# Minibinder design against a Sphingobacterium DUF4296 domain-containing protein

Target sequence: MKKKLILAMVLAIFAVACNSKKENGVPVVNLEALSAIPLDHSIDALAKGTEFIDVTLPPNARIDELSQKELGLLKAAAYRFYHHVSLADNQYKVDIKDPKSLYISDQVVKAYEQAIVNTNHFADSMAKAGQAIQLPAVNEEYLNKLLK

Starting binder: NNEEEEEEEEGKEEKKEKIIKYARRFLRFWEEQAEKILEELAKNENEEEAEAMVTLIYIAAALFLLPFLETMMEQLQQ

All structures and binding outcomes here were computed, and none was measured.

## 1. Y22W

Y22W: predicted binding improved over the starting baseline. In the binder's first helix, Tyr22 had rested against target Met126. Trp22 kept that contact and also reached target Phe122, Ile133 and Leu135, so the larger ring probably covered this hydrophobic patch more fully. The mutation was carried forward.

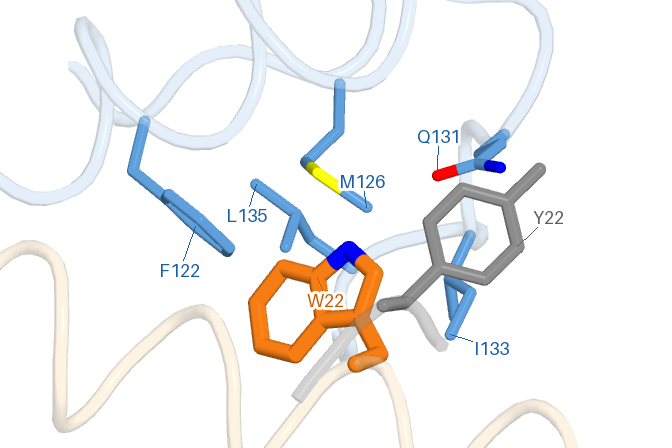
Y22W near target Phe122, Met126, Ile133 and Leu135, with the old binder laid onto the new pose, the old side chain gray, the new one orange and target residues blue. Throughout, dashed lines are the polar contacts of just the one model drawn; the text counts only contacts that most of the models share.

## 2. M53W

When M53W was applied, predicted binding stayed flat. Met53, in the binder's second helix, lay against target Lys110 and Ala111, and tryptophan added Gln107. This largely polar surface may offer little reward for a bigger ring. The baseline kept Met53.

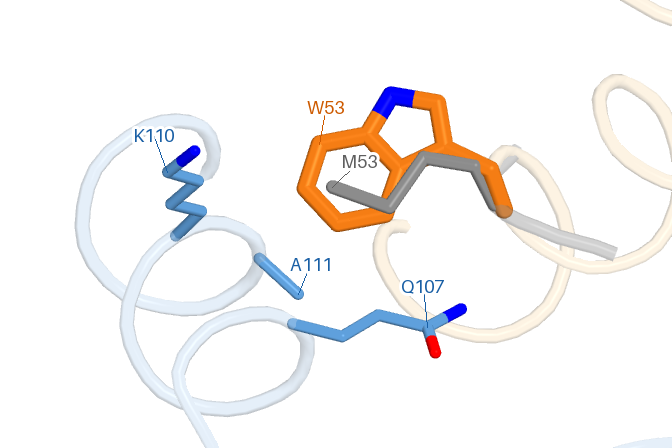
M53W with target Gln107, Lys110 and Ala111.

## 3. E51V and I57V

Under E51V and I57V, modelled binding was essentially unaffected. In the second helix, Glu51 had only grazed target Asn60, whereas Val51 met Ile6 and Pro59. Val57 retained isoleucine's contacts with target Ala111 and Gln114. The pose shifted, trading contacts elsewhere, and neither mutation was kept.

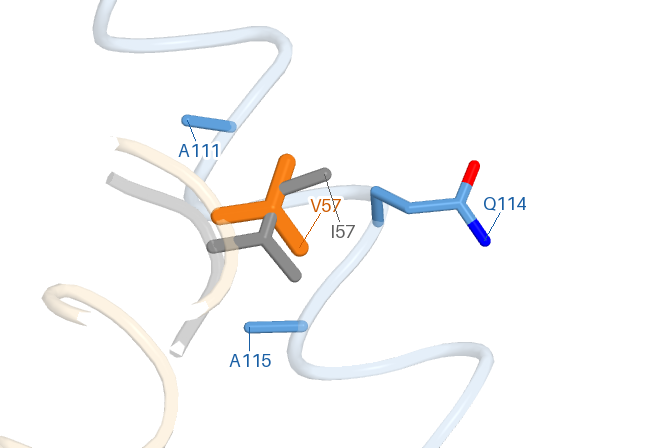
I57V with target Ala111, Gln114 and Ala115.

## 4. K18W and M53W

Compared with the baseline, the binder carrying K18W and M53W showed a loss of predicted affinity. Lys18, in the first helix, had hydrogen-bonded to the backbone of target Ala132 and leaned on Ile133. The new design could not be placed reliably, so its contacts were unknown. Since M53W alone had been neutral, Trp18 or the combination was the likely cause. Both were dropped.

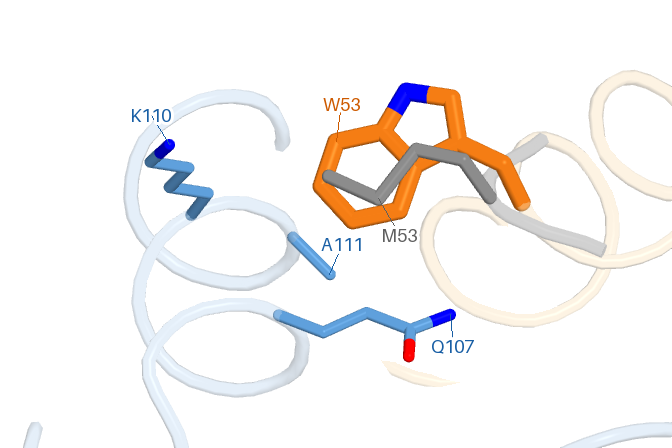
M53W with target Gln107, Lys110 and Ala111.

## 5. I37S

With I37S, computed binding got worse. Ile37, in the first helix, had only brushed target Gln114 and Asn118, and serine made no lasting contact. The pose moved, separating binder Arg25, Trp30 and Phe64 from target Phe122, Ala115 and Thr119, respectively. Isoleucine may have helped position the helices, a job less suited to a small polar residue. The baseline kept Ile37.

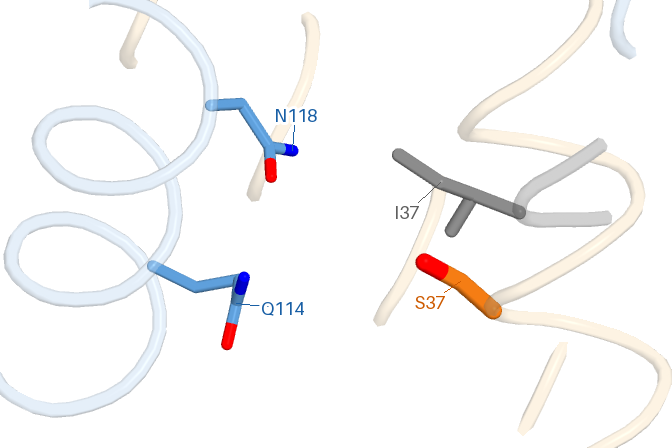
I37S with target Gln114 and Asn118.

## 6. E35I

E35I: predicted binding held steady against the baseline. Glu35, in the first helix, had touched target Val26, but isoleucine found no stable partner. Binder Ile59 also lost target Ile63. Neither contact appeared essential, and the mutation was not adopted.

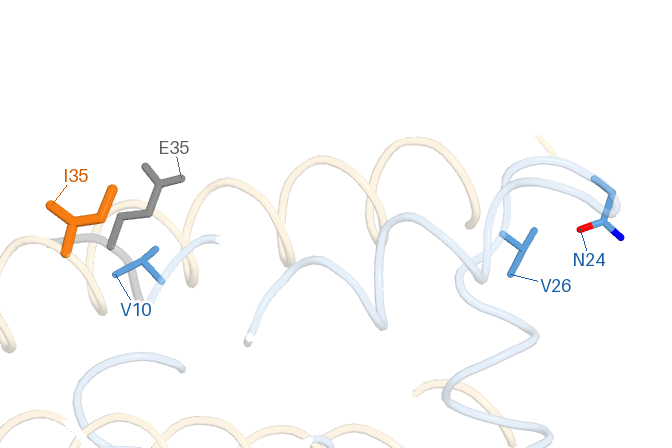
E35I with target Val10, Asn24 and Val26.

## 7. K18P and A62L

When K18P and A62L were introduced, predicted binding stayed level. Proline gave up Lys18's contacts with target Ala132 and Ile133. In the second helix, position 62 switched from target Leu31 to Ile63 as the pose shifted. Either the mutations offset each other or both mattered little. The result suggested that losing the lysine did not by itself explain design 4. Neither mutation was kept.

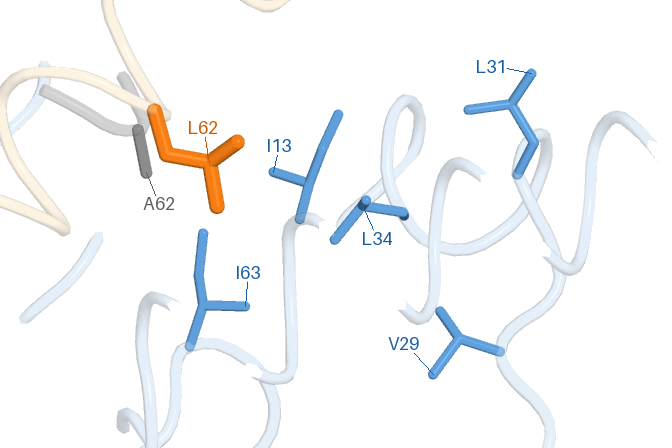
A62L with target Ile13, Val29, Leu31, Leu34 and Ile63.

## 8. R24M and R25K

Under R24M and R25K, modelled binding was better. In the first helix, Arg24 had skimmed target Val16, and Met24 had no consistent contact. Lys25 reproduced arginine's packing against target Phe122 and Met126 and its hydrogen bond to Gln131. The contacts did not explain the gain, and neither mutation could be credited alone. Both joined Y22W in the baseline.

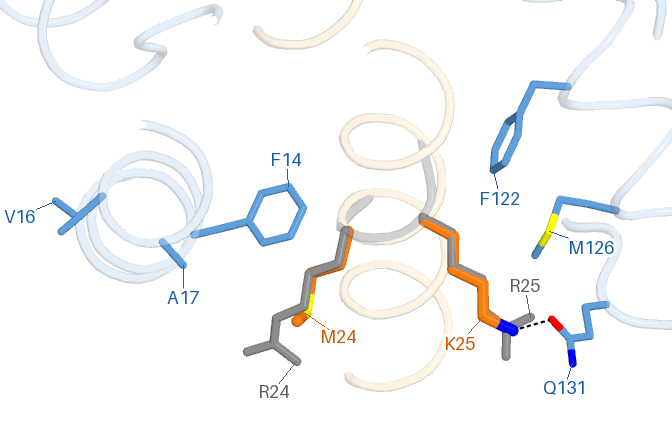
R24M and R25K with target Phe14, Val16, Phe122, Met126 and Gln131.

## 9. F64I

Relative to the baseline, the binder carrying F64I showed a large loss of predicted affinity. Phe64, in the second helix, had nestled against target Tyr92, Thr119 and Tyr142. Isoleucine kept the backbone hydrogen bond to Tyr142 but packed against Tyr82, Ala115 and Ile116 instead. Binder Trp22, Lys25 and Phe26 lost contacts too. A flat aromatic ring probably fitted this tyrosine-lined site in a way a shorter, branched chain could not. Phe64 stayed.

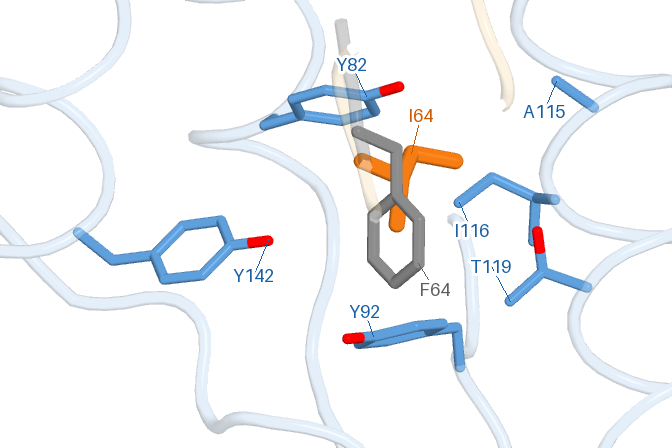
F64I with target Tyr82, Tyr92, Ala115, Ile116, Thr119 and Tyr142.

## 10. M72H

With M72H, computed binding got worse. Met72, late in the second helix, had lain against target Pro136, while histidine only grazed Ile133. Binder Phe29, Thr55 and Ile59 also lost contacts. A flexible nonpolar chain likely suited the proline surface better than a polar ring, and Met72 was retained.

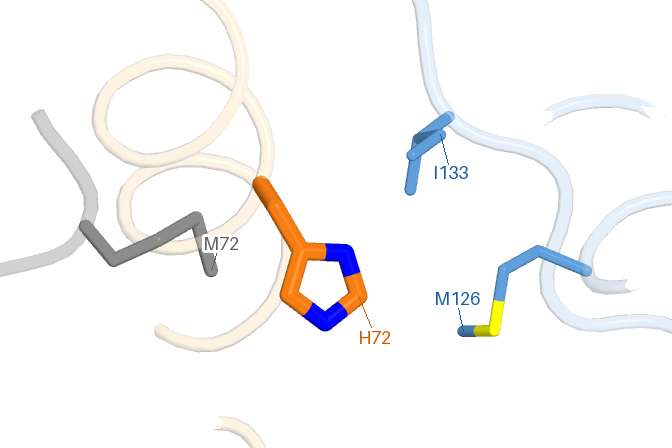
M72H near target Met126 and Ile133, with the old binder laid onto the new pose.

## 11. I59T and L66A

I59T and L66A: predicted binding deteriorated sharply against the baseline. Both mutations shrank hydrophobic side chains in the second helix. Thr59 still touched target Leu66 and Leu74 but lost Ile63, while Ala66 gave up leucine's contacts with target Leu31 and Ser35. The pose shifted, and binder Glu70 and Thr71 parted from target Lys145. Reduced nonpolar packing was a plausible cause, though the two effects could not be separated. Both mutations were discarded.

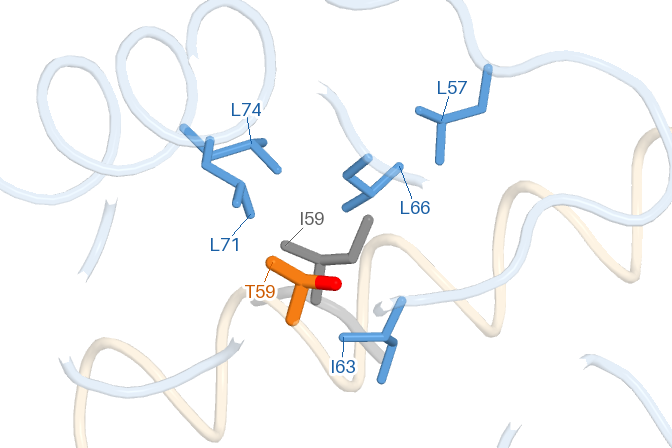
I59T with target Leu57, Ile63, Leu66, Leu71 and Leu74.

## 12. P67V

When P67V was applied, predicted binding went up substantially. Valine touched the same target residues as proline: Tyr142, Lys145 and Leu146. Proline lacks the amide hydrogen needed for regular helical bonding, so replacing it may have let the second helix settle better. The pose shifted, bringing binder Ala62 and Leu63 onto target Ile63 and binder Ile19 onto target Ile133. Some contacts were lost, including Phe64's backbone hydrogen bond to target Tyr142. P67V entered the baseline.

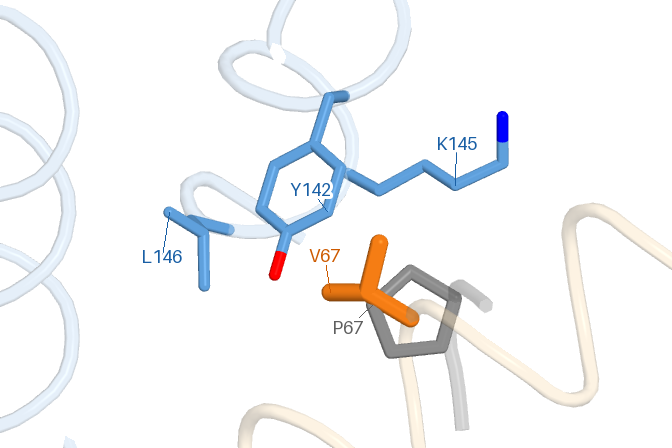
P67V with target Tyr142, Lys145 and Leu146.

## 13. F26L

Under F26L, modelled binding was worse. Phe26, in the first helix, had spanned target Thr119 and Phe122, but leucine reached only Phe122. Binder Trp30 also lost target Ala115, and the newly gained contacts with target Ile63 disappeared. The broader ring probably helped seat the binder against this target helix. The baseline kept Phe26.

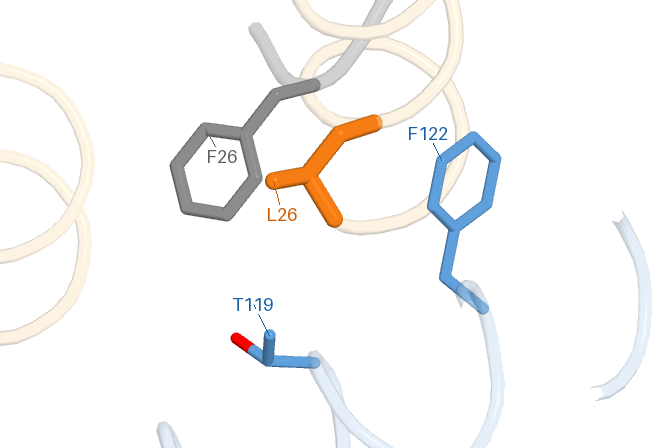
F26L with target Thr119 and Phe122.

## 14. M24N

Compared with the baseline, the binder carrying M24N showed no clear change in predicted affinity. In the baseline pose Met24 now touched target Phe14, a contact asparagine did not maintain. Elsewhere, binder Glu47 gained a salt bridge with target Lys2. Methionine seemed dispensable in this background, but the baseline was left unchanged.

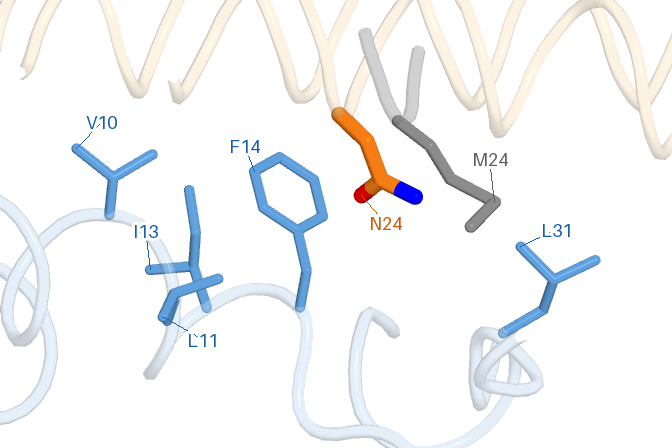
M24N with target Val10, Leu11, Ile13, Phe14 and Leu31.

## 15. A62T

With A62T, computed binding stayed about where it was. Ala62 had packed against target Ile63, which threonine only brushed. Binder Leu63 lost that residue too, while Ile59 regained target Leu74. Together with design 7, this suggested that position 62 tolerated varied side chains. The mutation was not kept.

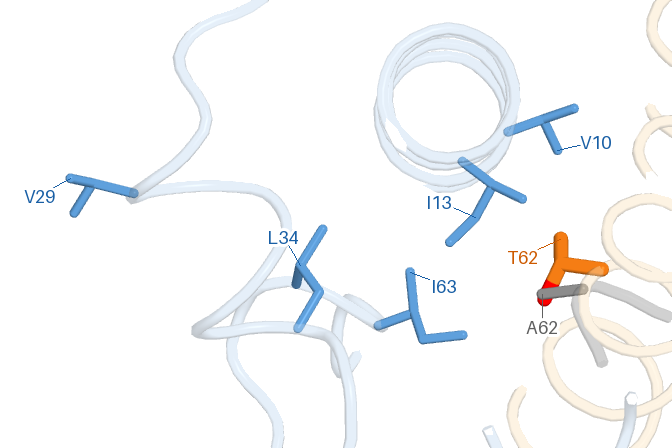
A62T with target Val10, Ile13, Val29, Leu34 and Ile63.

## 16. W30E

W30E: predicted binding held steady against the baseline. Trp30, in the first helix, had rested on target Ala115 and Asn118, whereas glutamate made only glancing contact with Asn118 and Thr119. The pose shifted, and new contacts from binder Ile20 to target Ile13 and binder Gln33 to target Asn118 may have compensated. The baseline kept Trp30.

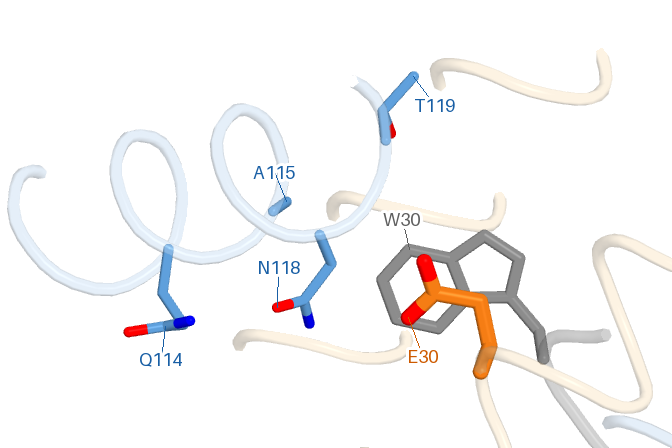
W30E with target Gln114, Ala115, Asn118 and Thr119.

## What the predictions favored

The best design was design 12, carrying Y22W, R24M, R25K and P67V. It had a confidently modelled interface and far better predicted binding than the starting binder.

Final binder: NNEEEEEEEEGKEEKKEKIIKWAMKFLRFWEEQAEKILEELAKNENEEEAEAMVTLIYIAAALFLLVFLETMMEQLQQ

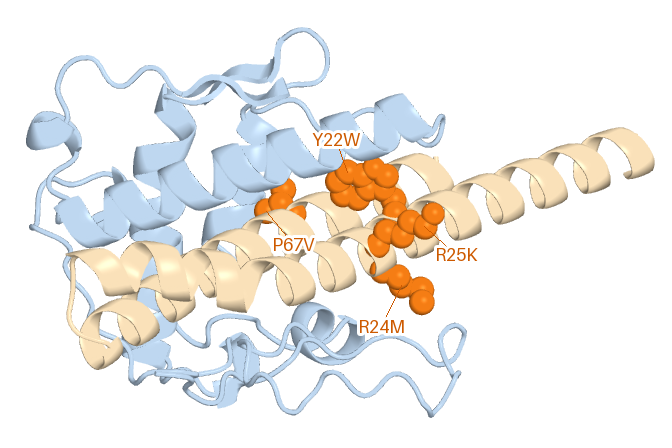
The final complex, with the target pale blue, the binder pale orange and side chains that differ from the start as orange spheres.

On the binder's first helix, the predictions favored aromatic residues at 22 and 26: tryptophan over the target's Phe122, Met126, Ile133 and Leu135, and phenylalanine across its Thr119 and Phe122. Lysine and arginine at 25 both reached target Gln131.

On the second helix, they favored phenylalanine at 64 against target Tyr92 and Thr119, valine over proline at 67, and methionine at 72 against target Pro136. Bulky hydrophobic residues at 59 and 66 were preferred, though tested only as a pair.

Binder positions 24, 30, 35, 53 and 62 accepted the single substitutions tried without predicted benefit. The changes to avoid, according to the predictions, were replacing the rings at 26 or 64 with aliphatic chains, shrinking 59 and 66 together, introducing Ser37 or His72, and pairing tryptophans at 18 and 53.